Biochemist: The target is an anti-sigma factor antagonist from Nonomuraea, with this sequence: MQRGDSDALVRLTGDLDKLTAPLLKDALVRLFTEGRVAVVIDVAELDFCDSSGLWVLVEHQRRVSAHAGSLGIVNVHGVLQRVLDVTGLKAAFDRVVPAEL

The starting design is a 92-residue minibinder: SPPFGWEPPYLLMFSRNLYKKLVEEVKNNPFSPKAVAIAKKELSIILSKIEETEKKEEAGDESEEVKEEAVNVFSEIAGLALWIFNQIAKNQ

Here is the predicted structure of the unmutated complex.
């Protein structure tokens, strides 16, 4: 089945941290079990991200990649953008698109 | 084989490069004395882990254990980078 760019769009708002990262993980795992493995995360309204949040994204990319899927991140800005750039993790994701200024 | 960038030689190289960058970021930005102490402690621990995993890789150890160690080391220092940059952003 060919869906073009994505099977799911997940919009994040507020904080992605130790309290909220499990909620994102559960949502992503649910998409995975439904066979929706081409996922785009929209972070335009994400105010804060810590390591708990980052690893939910990395782990899910590795999960869908193993099953012919993809994980893209769009509207990347702020600290998350800086970290993805300096770590080289930008290359680990199928697509990383900065927010427009 | 692992995804792009997940092989131990690349992960260890990225981890060392990131270590050097984070040392400079801690030096060049205002932090509380407590935040500096935390960053220095975590950087020291991570460097020791990088060196330990490098020794195994250089000795030709291609086990899944070493592959996981390299991923874990990179994960830890990437998380520390996120913490450090969040600290810097709080001072703006």
């Amino acid at each position: 089945m060919q869906r073009g760019d994505s099977d799911a769009l997940v919009r994040l708002t507020g904080d992605l941290d130790k309290l909220t990262a499990p909620l994102l993980k559960d949502a992503l795992v649910r998409l995975f079990t439904e066979g929706r493995v081409a996922v785009v995360i929209d972070v335009a309204e994400l105010d804060f991200c810590d390591s708990s949040g980052l690893w939910v994204l990395v782990e899910h990319q590795r999960r869908v990649s193993a099953h012919a899927g993809s994980l893209g991140i769009v509207n990347v800005h702020g600290v998350l953008q800086r970290v993805l750039d300096v770590t080289g993790l930008k290359a680990a994701f199928d697509r990383v698109v900065p927010a427009e200024l | 084989s692992p995804p792009f960038g997940w092989e131990p030689p690349y992960l260890l190289m990225f981890s060392r490069n990131l270590y050097k960058k984070l040392v400079e970021e801690v030096k060049n930005n205002p932090f509380s004395p407590k935040a500096v102490a935390i960053a220095k402690k975590e950087l020291s621990i991570i460097l020791s882990k990088i060196e330990e995993t490098e020794k195994k890789e250089e000795a030709g150890d291609e086990s899944e254990e070493v592959k996981e160690e390299a991923v874990n080391v990179f994960s830890e220092i990437a998380g520390l980078a996120l913490w450090i940059f969040n600290q810097i952003a709080k001072n703006q």

Where do they meet?

Structural biologist: The structures are computed models, and every binding outcome is a prediction drawn from them, not a measurement. The target's site is largely hydrophobic, spanning helical residues from Ser51 to Arg62 and Val79 to Ala92, plus the Phe48 to Asp50 loop. The binder engages it with loop residues Phe4 and Trp6, Leu18 in helix 1, and Phe74, Ser75, Leu82, Phe85 and Asn86 in helix 3. Each step mutates the parent sequence, the best binder so far.

Biochemist: How does a variant with Trp6 to Glu, Ser75 to Trp and Phe85 to Asn compare with the parent sequence?

Structural biologist: It is predicted to bind far more weakly, with no reliable pose. In the parent, Trp6 rests on target Val58, Arg62, Leu89 and Ala92, Ser75 on target Trp55, and Phe85 on target Val79, Arg82, Val83 and Val86. Lost aromatic packing may be responsible, but this step cannot separate the mutations.

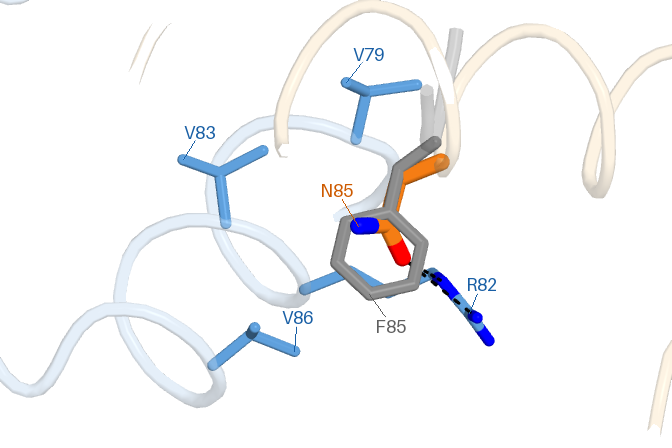
Binder Phe85 to Asn, with the old side chain gray, the new one orange, and target Val79, Arg82, Val83 and Val86 blue. The close-ups each come from a single predicted structure, whose polar contacts are dashed; only those that persist from model to model count as bonds in the text.

Biochemist: Which direction does affinity move with Ala78 to Gly?

Structural biologist: Downward, in the prediction. In helix 3, Ala78 grazes target Leu54, Val83 and Thr87, while glycine grazes Leu54 and Leu89. Binder Trp6 and Phe14 gain contacts, but glycine's tendency to loosen helices may outweigh them.

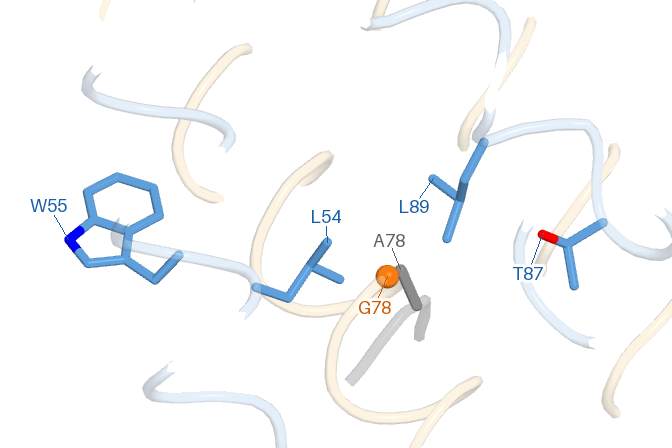
Binder Ala78 to Gly, beside target Leu54, Trp55, Thr87 and Leu89.

Biochemist: After Ala89 to Met, does the binder bind more or less avidly?

Structural biologist: Far less avidly, the model suggests. Ala89, late in helix 3, only brushes target Val79. The variant has no dependable placement, so crowding by methionine is just a guess.

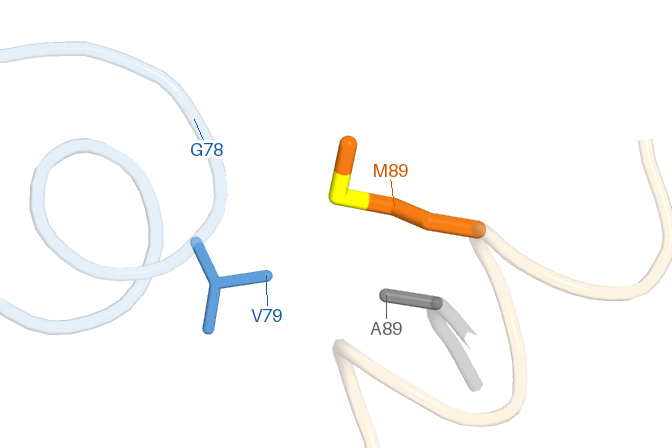
Binder Ala89 to Met, near target Gly78 and Val79.

Biochemist: Describe binding with Phe4 to Met, Ala78 to Thr and Asn86 to Phe.

Structural biologist: Predicted binding is much weaker, and the new contacts are uncertain. The parent's Phe4 lies against target Ala91, while its Asn86 meets target Phe48 and Val79 and hydrogen-bonds to the Cys49 backbone. Phenylalanine's side chain cannot make that bond, though any of these mutations could contribute.

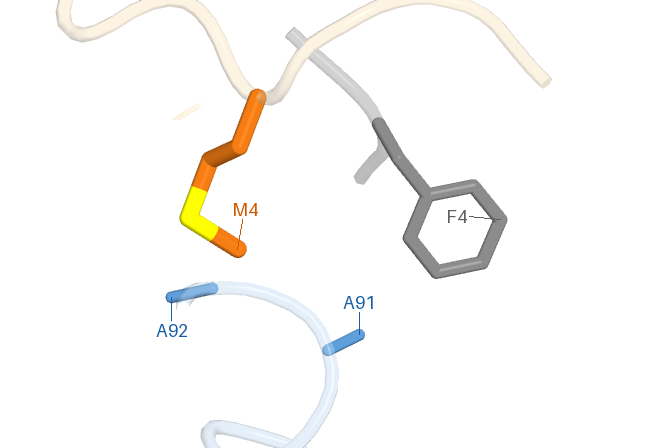
Binder Phe4 to Met, with target Ala91 and Ala92.

Biochemist: Which way does affinity go with Leu82 to Tyr?

Structural biologist: Sharply downward, by prediction. Leu82 nestles among target Cys49, Asp50, Leu54 and Val83. With tyrosine no convincing complex emerges, perhaps because its rigid ring is too large for that space.

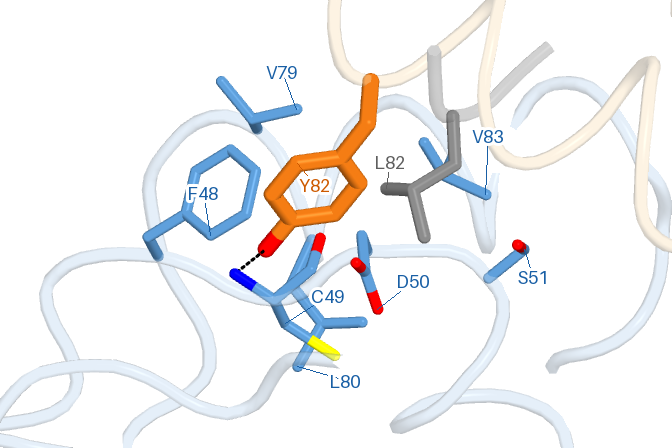
Binder Leu82 to Tyr, among target residues including Cys49, Asp50 and Val83.

Biochemist: Is binding more or less avid after Phe85 to Asp?

Structural biologist: Much less avid in the model, with no settled pose. A short, charged side chain presumably cannot replace a ring covering target Val79, Val83 and Val86, even with the target's positive Arg82 nearby.

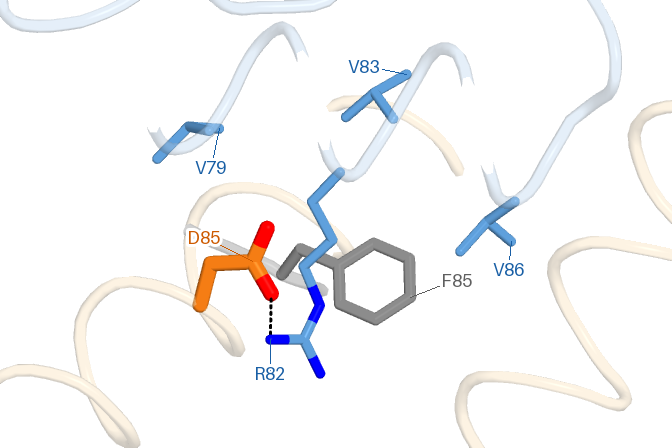
Binder Phe85 to Asp, facing target Val79, Arg82, Val83 and Val86.

Biochemist: How does the Ala78 to Met variant bind?

Structural biologist: Far more weakly than the parent sequence, according to the prediction, and without a trustworthy pose. Alanine already reaches target Leu54, Val83 and Thr87, so a longer side chain may lack room.

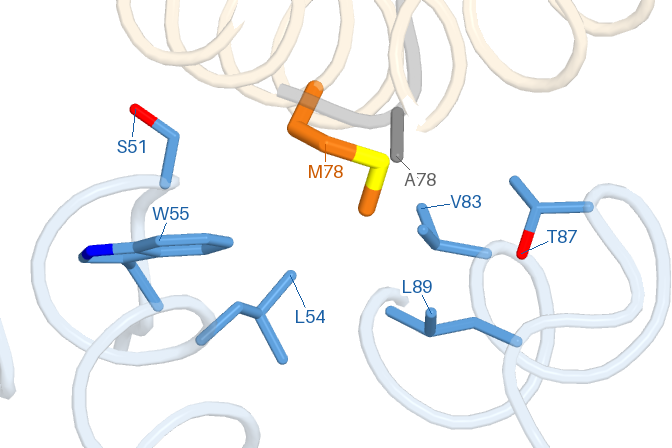
Binder Ala78 to Met, with target residues including Leu54, Val83 and Thr87.

Biochemist: Where does affinity move with Lys21 to Gly?

Structural biologist: Steeply downward, as computed, leaving the pose uncertain. Lys21, in helix 1, only skims target Val86, which hardly explains so large a loss. Glycine may destabilize the helix.

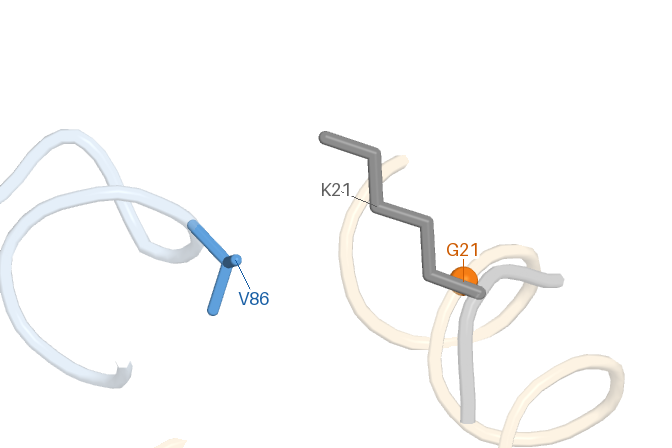
Binder Lys21 to Gly, next to target Val86.

Biochemist: After Phe4 to Ile, is binding more or less avid?

Structural biologist: Far less avid, the prediction says. Phe4 leans on target Ala91, whereas the variant cannot be placed reliably. Isoleucine is also hydrophobic, so the flat ring's shape may matter in this loop.

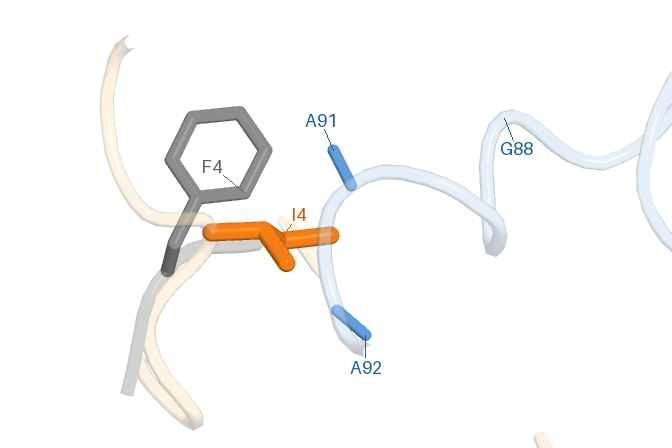
Binder Phe4 to Ile, near target Gly88, Ala91 and Ala92.

Biochemist: How does Ala89 to Lys compare with the parent sequence?

Structural biologist: It is expected to bind much more weakly, with no clear pose. Alanine's faint contact with target Val79 explains little, but lysine and methionine together suggest that long side chains fit poorly here.

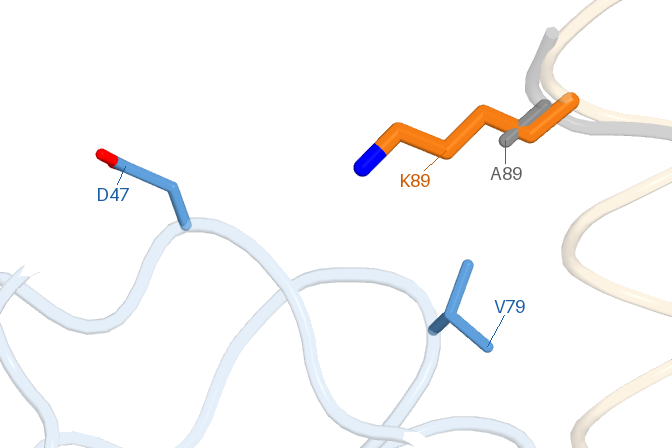
Binder Ala89 to Lys, laid onto the parent's pose near target Asp47 and Val79.

Biochemist: Which direction does affinity take with Phe74 to Asn, Leu82 to Ile and Asn86 to Tyr?

Structural biologist: Far downward in the model, which yields no credible arrangement. The mutations remove a ring from target Thr87 and Leu89, reshape the side chain against target Leu54 and Val83, and remove the amide bonded to target Cys49. Their shares of the loss are unknown. The starting design remains the parent.

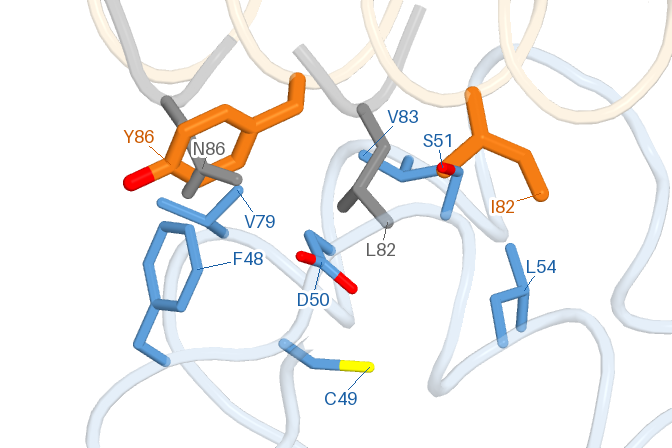
Binder Leu82 to Ile and Asn86 to Tyr, with target residues including Phe48, Cys49 and Val83.

Biochemist: After Ser75 to Val, does it bind more or less avidly?

Structural biologist: More avidly, the model indicates, and this becomes the parent sequence. Serine meets only target Trp55, whereas valine also reaches Leu54 and Val58, so a nonpolar side chain probably suits this patch better. Elsewhere, binder Glu68 gains a salt bridge with target Arg62, and binder Asn72 and Ala81 settle against target Trp55 and Val83, respectively.

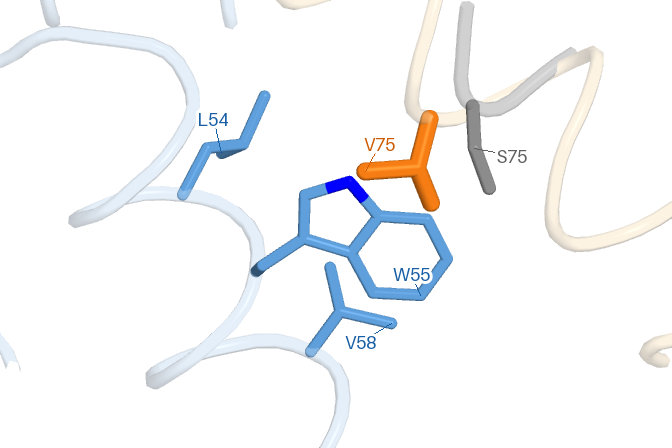
Binder Ser75 to Val, against target Leu54, Trp55 and Val58.

Biochemist: Describe how the Leu18 to Thr variant binds.

Structural biologist: It is predicted to bind more tightly, and the mutation is carried forward. Both side chains contact target Thr87, but binder Pro2 now rests on target Ala92, and binder Ala78 on target Thr87. A smaller, more polar residue may let the surfaces sit closer.

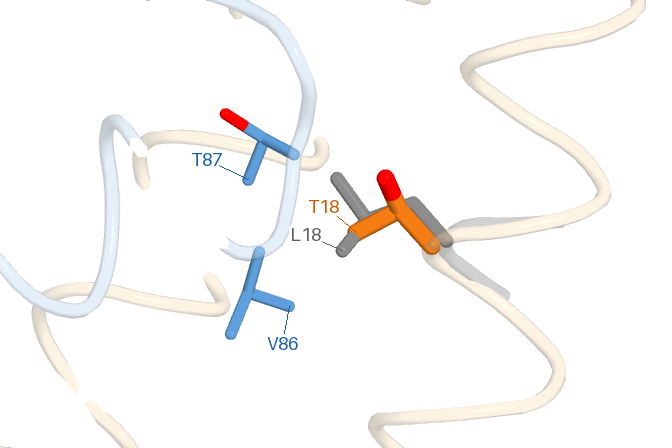
Binder Leu18 to Thr, beside target Val86 and Thr87.

Biochemist: Which way does affinity move with Gly5 to Thr, Phe14 to Leu and Val75 to Leu?

Structural biologist: Upward, by prediction, and all three join the parent sequence. Loop position 5 has no lasting target contact either way. In helix 1, Phe14 presses on target Gly88, while Leu14 merely brushes target Thr87 and Gly88. Leu75 keeps valine's contacts with target Trp55 and Val58.

Elsewhere, binder Phe4 gains target Leu89, binder Phe74 gains target Thr87, and binder Asn86 recovers its hydrogen bond to target Cys49. Binder Pro2, Trp6 and Glu68 lose their links to target Ala92, Gln61 and Arg62, respectively. No single mutation can take the credit.

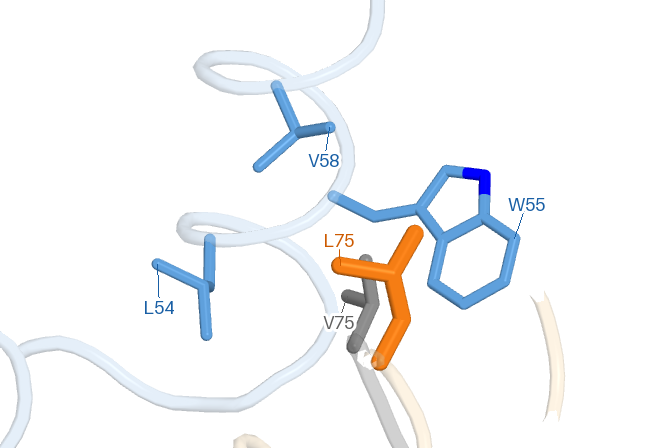
Binder Val75 to Leu, with target Leu54, Trp55 and Val58.

Biochemist: Is binding more or less avid after Thr18 to Ser?

Structural biologist: Apparently neither; predicted binding is about the same, so Thr18 stays. Threonine now lightly touches target Val86 and Thr87. Serine sits against that same Thr87, while binder Asn72 gains target Trp55 and binder Phe4 loses target Leu89. Either small polar residue seems acceptable.

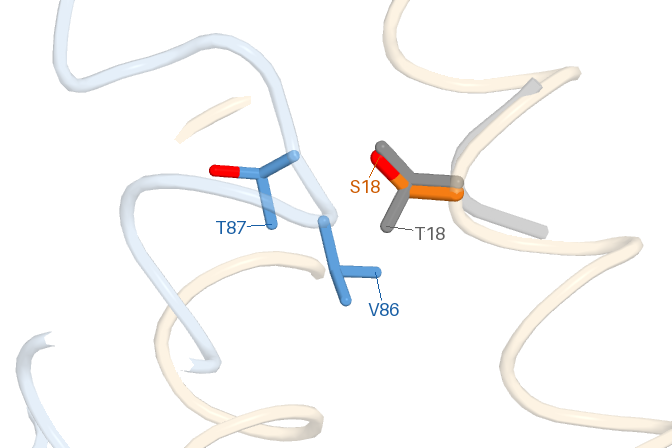
Binder Thr18 to Ser, near target Val86 and Thr87.

Biochemist: How does a variant with Phe4 to Met, Lys21 to Tyr and Ala78 to Phe bind?

Structural biologist: Far more weakly in the model, so the parent stands. Met4 loses the ring's contacts with target Leu89, Ala91 and Ala92. Tyr21 still touches target Val86 but lacks lysine's hydrogen bond to its backbone. Phe78 presses on target Leu54, Val83, Leu84, Thr87 and Leu89, far beyond alanine's light touch. Yet binder Glu25 loses its salt bridge with target Arg82, and binder Phe74 and Leu82 lose some packing. The new ring may wedge the surfaces apart, though its effect is not isolated.

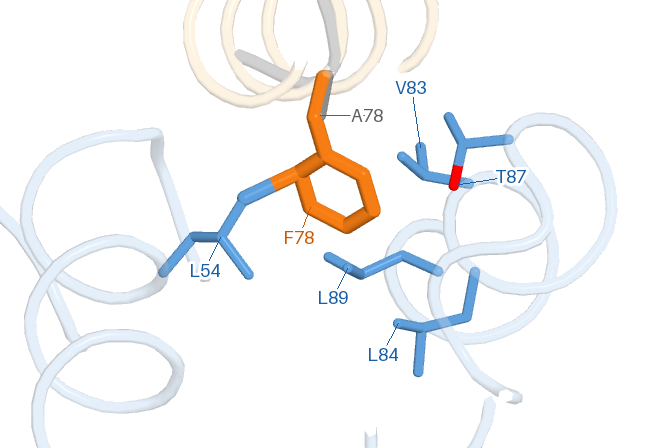
Binder Ala78 to Phe, among target Leu54, Val83, Leu84, Thr87 and Leu89.

Biochemist: Where does affinity go with Leu82 to Gly?

Structural biologist: Downward, as modeled, so leucine stays. It fills the space by target Cys49, Asp50, Leu54 and Val83, whereas glycine scarcely reaches target Phe48, Val79 and Val83. Binder Asn86 also loses its hydrogen bond, and binder Ala81 its packing. An unfilled hollow is a likely cause.

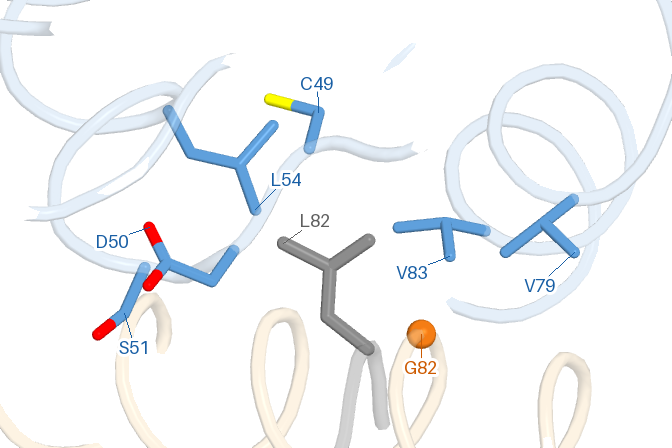
Binder Leu82 to Gly, with target residues including Cys49, Asp50, Leu54 and Val83.

Biochemist: Which design is best overall?

Structural biologist: The one carrying Gly5 to Thr, Phe14 to Leu, Leu18 to Thr and Ser75 to Leu. Its interface is confidently modeled, and its predicted binding is far better than the starting design's.

Its sequence is: SPPFTWEPPYLLMLSRNTYKKLVEEVKNNPFSPKAVAIAKKELSIILSKIEETEKKEEAGDESEEVKEEAVNVFLEIAGLALWIFNQIAKNQ

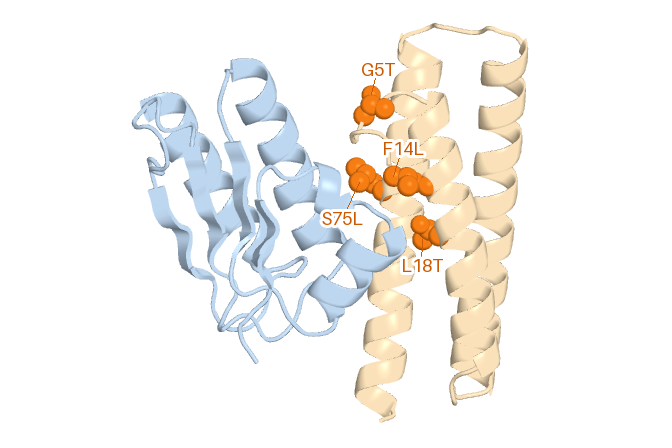
The whole final complex, with the target pale blue, the binder pale orange, and side chains that differ from the start as orange spheres.

Biochemist: What does this target want from a binder?

Structural biologist: The predictions favor well-fitted hydrophobic packing. That means aromatic rings at binder position 4, against target Leu89, Ala91 and Ala92, and at 85, over target Val79, Val83 and Val86. It also means leucine at binder position 82, and valine or leucine at 75, against target Trp55 and Val58. Binder Trp6 and Phe74 add packing, though neither is mutated alone.

Polar links complete the modeled interface: binder Asn86 and Lys21 hydrogen-bond to the backbones of target Cys49 and Val86, respectively, and binder Glu25 pairs with target Arg82. Other binder positions do best small, with threonine or serine at 18 and alanine at 78 and 89.

The predictions disfavor long side chains at binder positions 78 and 89, tyrosine at 82, aspartate at 85, isoleucine at 4, and glycine at helical positions 21, 78 and 82.